# A nanobody against an Acidobacteriota toxin

The surface this nanobody covers on its target, a toxin from Acidobacteriota, is built from β-strands, nearby loops and parts of helices. It mixes aliphatic and aromatic side chains with charged ones. All structures and binding outcomes here are predictions, with no experimental measurement behind them.

The target sequence, possibly one domain of the toxin, is: MAKYIITAQAEKDIDEILIYIATDNLDAALVFNNRLTDLFEMLADNTQAGRERPELKEELRSFPEDNYLIFYRLWGGKVAIVRVLYAARDLDELFA

The starting nanobody is: EVQLVESGGGLVQAGGSLRLSCVASGIGESSEKMAWYRQPPGNERDWVATIEGGSTKYADSVKGRFTVSRDNAKNTLYLQMNSLEPEDTATYYCWDDDLLIWGQGTLVTVSS

Co-folded model of the target and the binder:
């Protein structure tokens, strides 16, 4: 069974991205959302797939998807999706 | 989804006490490191207190007056605030450092 959760902040991140994409192309937003869902299931089955990010936060990993990074960790025996951010973004404010 | 919900804020006279609660909804798991922050009107958000495992730390301005604690069975973080002063007036936010999420905040107003 898939064993992942999404935090409220990650849901907000995803919603903002989908709105941004859908303003230009609704079908592209739907495709991206499906790709994210498939990716979260893959990460739940392959927790070590992402790059360790100890410089940002202990136990944090990231995995790329298009121009975005999926930030996740193991938490309570599950994969927790904590953020979905544009890859070129300055991350210092998020982890200070 | 997992979110944090604060409660217990309100209006209190100087010298009074309040206890704030922060409940993590969506699952029954507990994070290792959590904190309280506050944002006074018109100012930036300031750190108040942290709990990590069994260890607690406090900002100098609240030491001896505020106590952070938690009940892992209830997945709840508490802030006991005693000897309140008008300068403690702020919106108080719960922060989960493991999951990197904020609560929505609860307003505390301390009248002189």
């Amino acid at each position: 069974m898939a064993k992942y959760i999404i935090t409220a902040q990650a849901e907000k991140d995803i919603d903002e991205i989908l709105i941004y994409i859908a303003t230009d192309n609704l079908d592209a937003a739907l495709v991206f959302n499906n790709r994210l869902t498939d990716l979260f299931e893959m990460l739940a089955d392959n927790t070590q797939a992402g790059r360790e990010r100890p410089e940002l936060k202990e136990e944090l990993r990231s995995f790329p998807e298009d121009n975005y990074l999926i930030f996740y960790r193991l938490w309570g025996g599950k994969v927790a999706i904590v953020r979905v951010l544009y890859a070129a973004r300055d991350l210092d404010e998020l982890f200070a | 989804e997992v979110q944090l919900v604060e409660s217990g804020g309100g209006l209190v006279q100087a010298g009074g006490s309040l206890r704030l609660s922060c409940v993590a909804s969506g699952i029954g798991e507990s994070s290792e490191k959590m904190a309280w922050y506050r944002q006074p009107p018109g100012n930036e958000r300031d750190w108040v207190a942290t709990i990590e495992g069994g260890s607690t730390k406090y900002a100098d301005s609240v030491k001896g007056r505020f106590t952070v604690s938690r009940d892992n069975a209830k997945n709840t973080l508490y802030l006991q605030m005693n000897s309140l002063e008008p300068e403690d007036t702020a919106t108080y936010y719960c922060w989960d450092d493991d999951l990197l999420i904020w609560g929505q905040g609860t307003l505390v107003t301390v009248s002189s």

Residues are numbered sequentially along each chain, not by an antibody scheme. The nanobody's Val2 forms backbone hydrogen bonds with target Ile6 and Ala8, while its CDR1 and CDR3 loops supply most other contacts. Every replacement is in the nanobody, and each mutant is made from and compared with the baseline, the best design so far.

## CDR1 and CDR3 around target Trp75

Glu29Arg + Leu99Phe, compared with the baseline, is predicted to reduce affinity sharply. Glu29 in CDR1 normally lies against target Trp75 and Gly76, and Leu99 in CDR3 against Thr7 and Trp75. The mutant has no reliable bound pose, and this pair alone cannot separate the charge reversal from the added bulk.

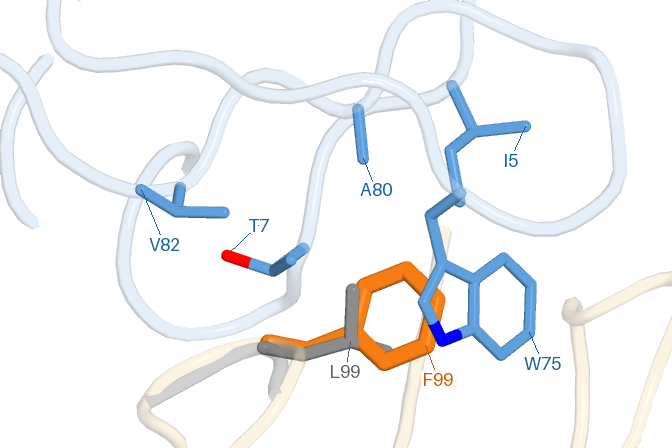
Leu99Phe is laid onto the earlier pose near target Thr7 and Trp75, with the old side chain gray, the new one orange and target residues blue. Each close-up shows one of several predicted models, with close polar atoms joined by dashes; the text follows the consensus of the predictions, so the two can differ.

The computed verdict on Leu99Phe alone is greatly reduced binding. The model again cannot place the nanobody with confidence, even with Glu29 intact. A rigid aromatic ring probably fits poorly where leucine meets target Thr7 and Trp75.

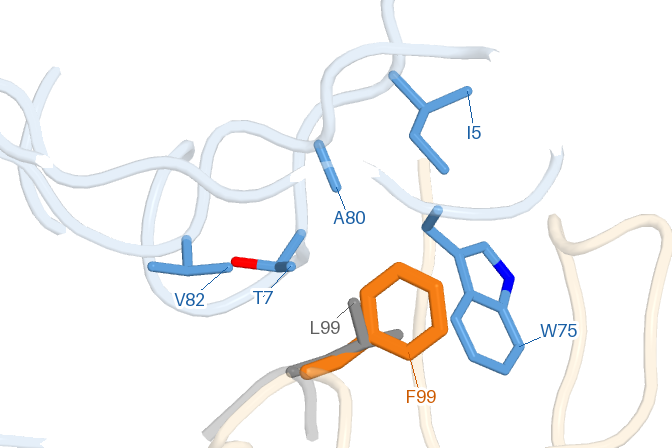
Leu99Phe is shown with target Ile5, Thr7, Trp75, Ala80 and Val82.

Given Leu99Thr, the mutant is expected to fall far short of the baseline in binding. No dependable pose replaces leucine's contacts. Threonine is shorter, polar and β-branched, so with both a larger and a smaller residue failing, the site seems to need leucine's shape as well as its hydrophobicity.

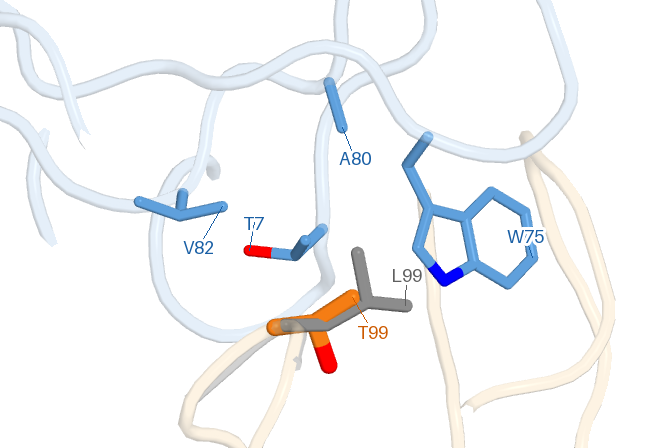
Leu99Thr is laid onto the earlier pose beside target Thr7, Trp75, Ala80 and Val82.

## CDR2 and the flanks of CDR3

By the model's reckoning, the Glu52Lys mutant binds about as well as the baseline. Neither side chain at this CDR2 position makes lasting contact with the target, which probably explains why reversing the charge matters so little. Glu52 stays.

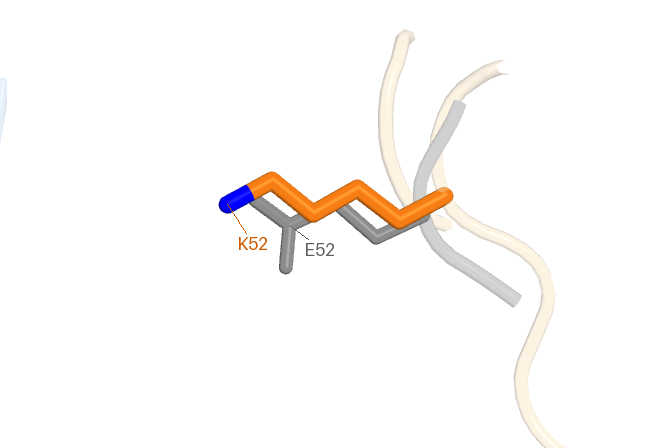
Glu52Lys is shown with no target residue close enough to draw.

The predicted outcome of Leu100Phe is a loss of binding, though a milder one than at position 99. Leu100 in CDR3 rests against target Lys57 and Phe95. An aromatic partner for Phe95 might seem attractive, but the mutant's pose is uncertain, suggesting that the ring is too bulky.

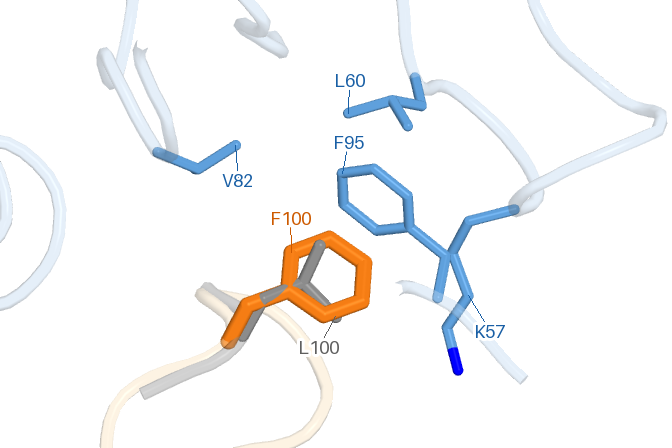
Leu100Phe is shown with target Lys57, Leu60, Val82 and Phe95.

Here Asp97Ser + Ile101Thr is examined. Modelled binding is greatly diminished, and no convincing pose emerges. In the baseline's CDR3, Asp97 forms a salt bridge with target Lys57 and Ile101 touches target Thr7. Serine removes the charge and threonine reduces the nonpolar surface; either or both could be responsible.

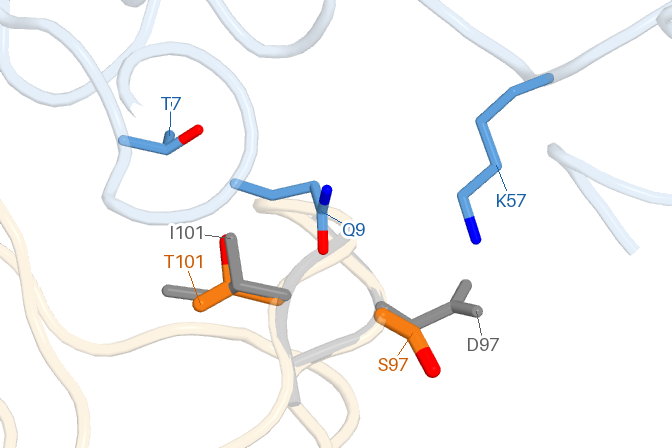
Asp97Ser + Ile101Thr is shown with target Thr7, Gln9 and Lys57.

## The middle of CDR3 and the CDR1 loop

Asp98Thr is predicted to reduce affinity far below that of the baseline. Asp98 only grazes target Arg73 and Trp75, yet threonine leaves the complex without a trustworthy pose. Such light contact does not explain the result. A negative charge near Arg73 may matter, or β-branching may disturb the loop.

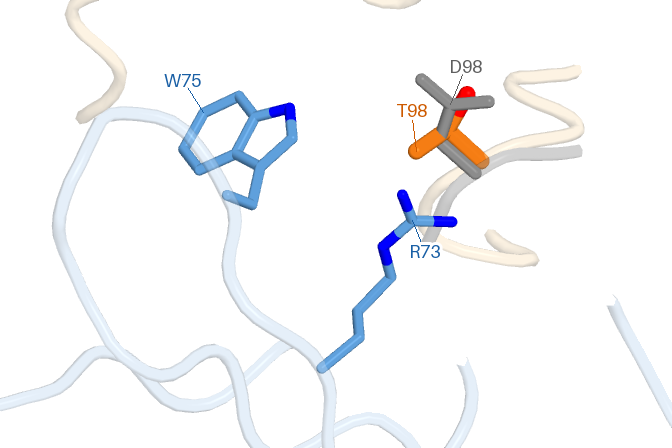
Asp98Thr is shown beside target Arg73 and Trp75.

The computed verdict on Gly28Glu + Asp98Glu is improved binding. Glutamate at 98 keeps the charge, reaches one methylene further and now forms a hydrogen bond with target Trp75. Position 28 in CDR1 has no persistent target contact before or after, but neighbouring Glu29 trades its contact with target Gly76 for a salt bridge with Lys78. The hydrogen bond is a plausible cause, although neither replacement is tested alone. Both enter the baseline.

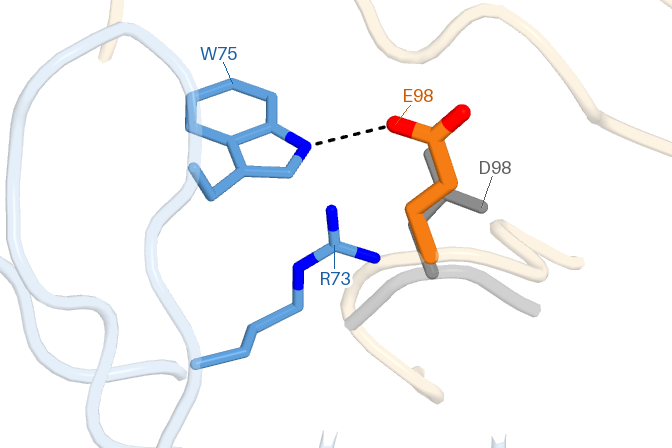
Asp98Glu is shown beside target Arg73 and Trp75.

Given Leu100Ile, the mutant is expected to roughly equal the new baseline in binding. Isoleucine keeps the contacts with target Lys57 and Phe95, and the nanobody's Glu29 touches target Gly76 again. This site apparently accepts either aliphatic isomer, and Leu100 is retained.

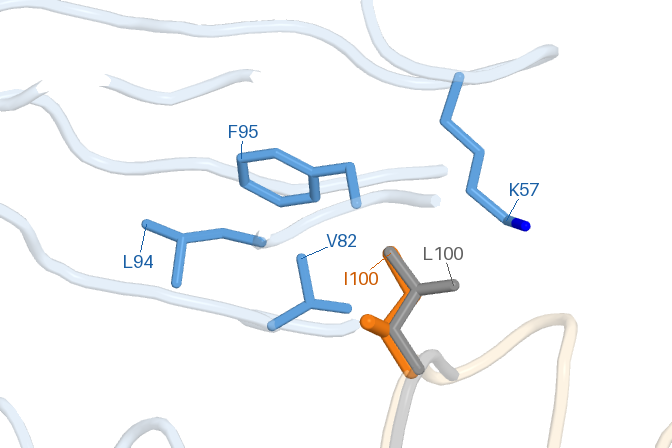
Leu100Ile is shown with target Lys57, Val82, Leu94 and Phe95.

By the model's reckoning, the Glu29Ile + Glu98Asp mutant is a much weaker binder than the baseline, with no well-defined pose. Isoleucine cannot make Glu29's salt bridge to target Lys78, and aspartate shortens the side chain that hydrogen-bonds to target Trp75. The starting design docks with Asp98, which casts some suspicion on Ile29 without isolating it.

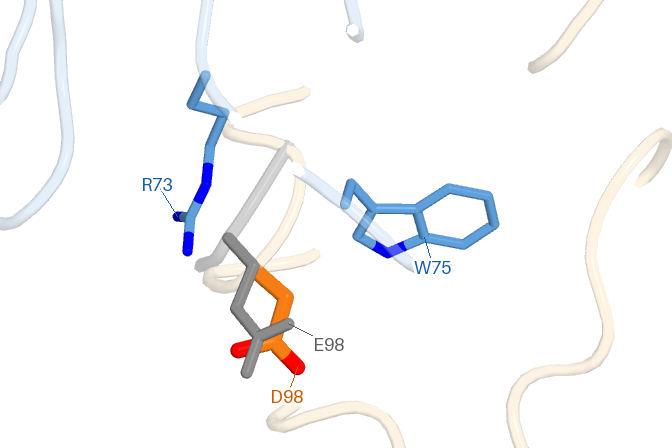
Glu98Asp is shown beside target Arg73 and Trp75.

## Contacts with the target's N-terminal segment

The predicted outcome of Ile101Leu is a gain in binding, and it joins the baseline. Both isomers contact target Thr7, so the contacts offer no clear explanation; moving the branch away from the backbone may ease the fit. The salt bridge from Glu29 to target Lys78 disappears, suggesting that it is dispensable.

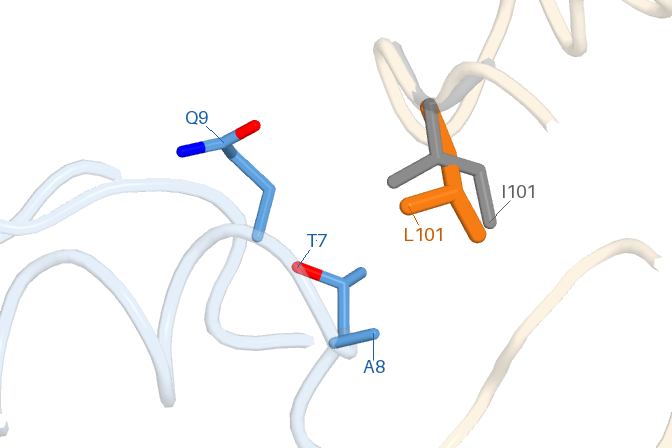
Ile101Leu is shown with target Thr7, Ala8 and Gln9.

Here Ile27Ala is examined. Modelled binding is enhanced, and the replacement is carried forward. In CDR1, isoleucine touches target Ile5 and Trp75, whereas alanine keeps only Trp75. Meanwhile the nanobody's Leu99 regains a contact with target Thr7 that had lapsed. Trimming the side chain may let the two loops settle better against the target.

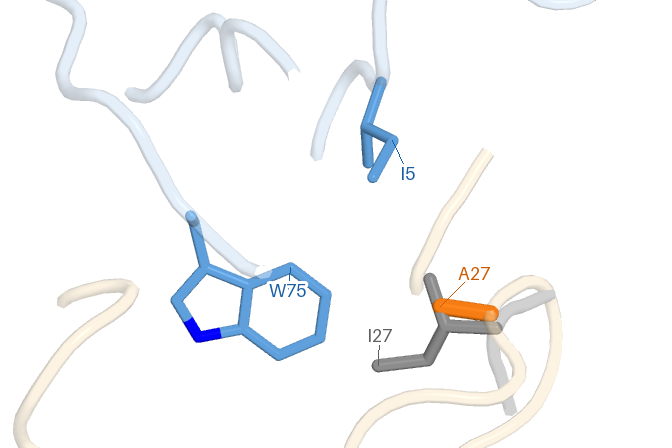
Ile27Ala is shown beside target Ile5 and Trp75.

## CDR3 from target Lys57 to Trp75

Asp97Tyr + Leu100Lys, compared with the baseline, is predicted to reduce affinity severely, and its placement is uncertain. Tyrosine cannot form the salt bridge with target Lys57. Lysine brings a positive charge to where Leu100 now touches target Lys57, Val82 and Phe95. Both changes look chemically unfavorable, but their shares are unknown.

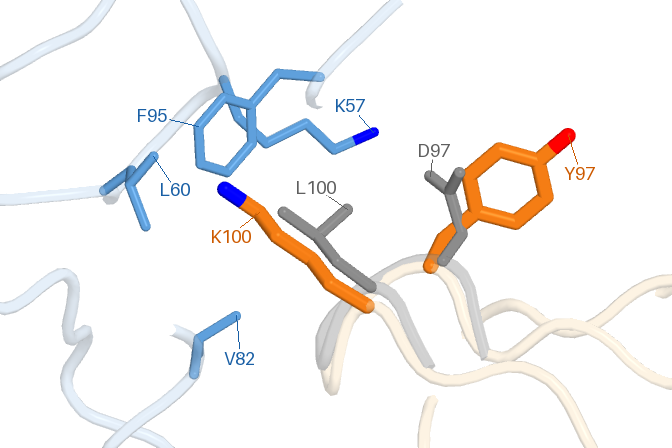
Asp97Tyr + Leu100Lys is laid onto the earlier pose near target Lys57, Leu60, Val82 and Phe95.

The computed verdict on Ala27Ser + Leu99Pro is much reduced binding, without a credible pose. Serine adds a hydroxyl where alanine meets target Trp75. Proline constrains the backbone and lacks leucine's reach toward target Thr7 and Trp75. The earlier mutants at 99 make proline the likelier cause, though serine may contribute.

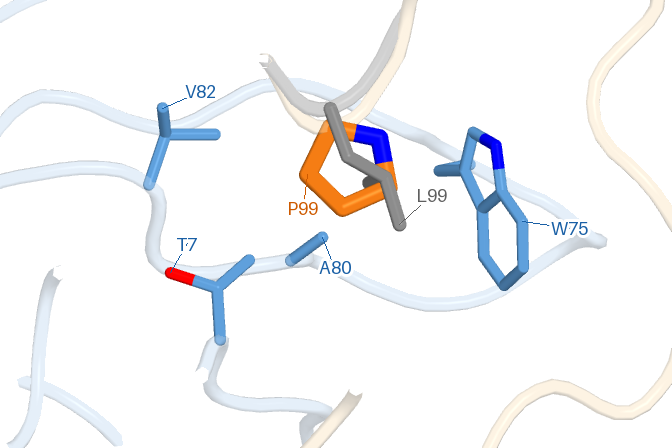
Leu99Pro is laid onto the earlier pose beside target Thr7, Trp75, Ala80 and Val82.

Given Leu100Ile in this later background, the mutant is again expected to roughly match the baseline in binding. Isoleucine keeps target Lys57 and Phe95 but loses Val82, so that contact seems to add little. Leucine stays.

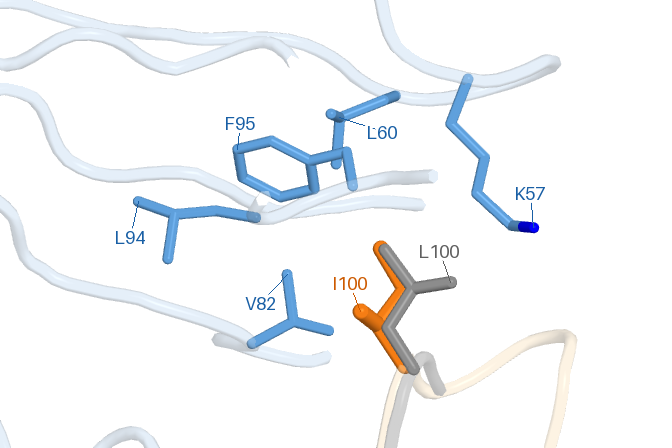
Leu100Ile is shown with target Lys57, Leu60, Val82, Leu94 and Phe95.

By the model's reckoning, the Glu98Val mutant is a far weaker binder than the baseline. Valine lies against target Arg73, but the hydrogen bond to Trp75 is gone. Like threonine at this position, it is uncharged and β-branched, and either property could underlie the loss.

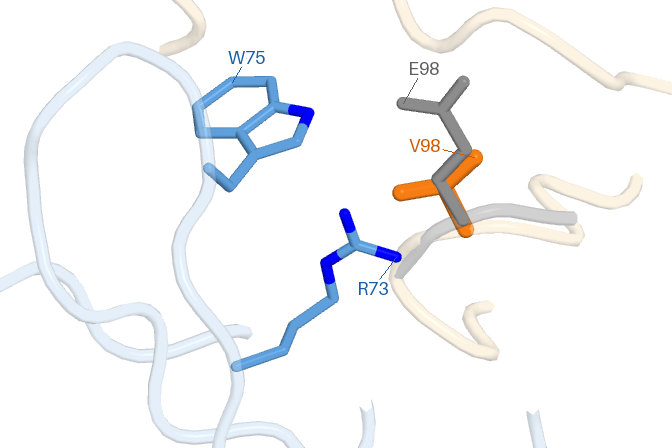
Glu98Val is shown beside target Arg73 and Trp75.

## What the target wants from a binder

The best design carries Ile27Ala + Gly28Glu + Asp98Glu + Ile101Leu. It has a confidently modelled interface and is predicted to bind far better than the starting nanobody.

Its sequence is: EVQLVESGGGLVQAGGSLRLSCVASGAEESSEKMAWYRQPPGNERDWVATIEGGSTKYADSVKGRFTVSRDNAKNTLYLQMNSLEPEDTATYYCWDDELLLWGQGTLVTVSS

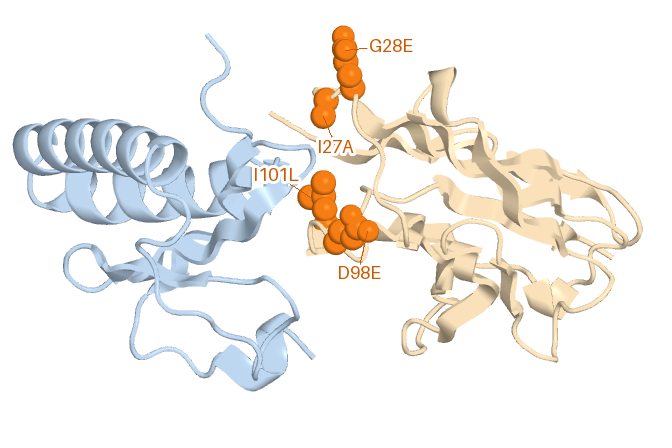
The final complex shows the target in pale blue, the nanobody in pale orange and side chains that differ from the start as orange spheres.

The predictions favor a CDR3 with two acidic residues followed by three aliphatic ones. Asp97 pairs with target Lys57, and Glu98 hydrogen-bonds to target Trp75. Leu99 meets target Thr7 and Trp75, and no alternative tried is tolerated. Position 100 takes leucine or isoleucine against target Lys57 and Phe95. At 101, leucine is preferred to isoleucine and finishes against target Thr7 and Gln9.

In CDR1, the predictions favor a small alanine at 27, which joins Glu29 and the hydrogen-bonding Ser31 around target Trp75. Glu28 is carried along with no demonstrated role. The nanobody's Glu1 and Val2 hold the target's N-terminal segment, although they are untested and Glu1 sits near the like charge of target Glu11.

The predictions argue against phenylalanine at 99 or 100, threonine at 99, and uncharged β-branched residues at 98. Replacing Asp97 or Glu29, or putting proline at 99 or lysine at 100, also looks risky, but that evidence comes only from paired replacements.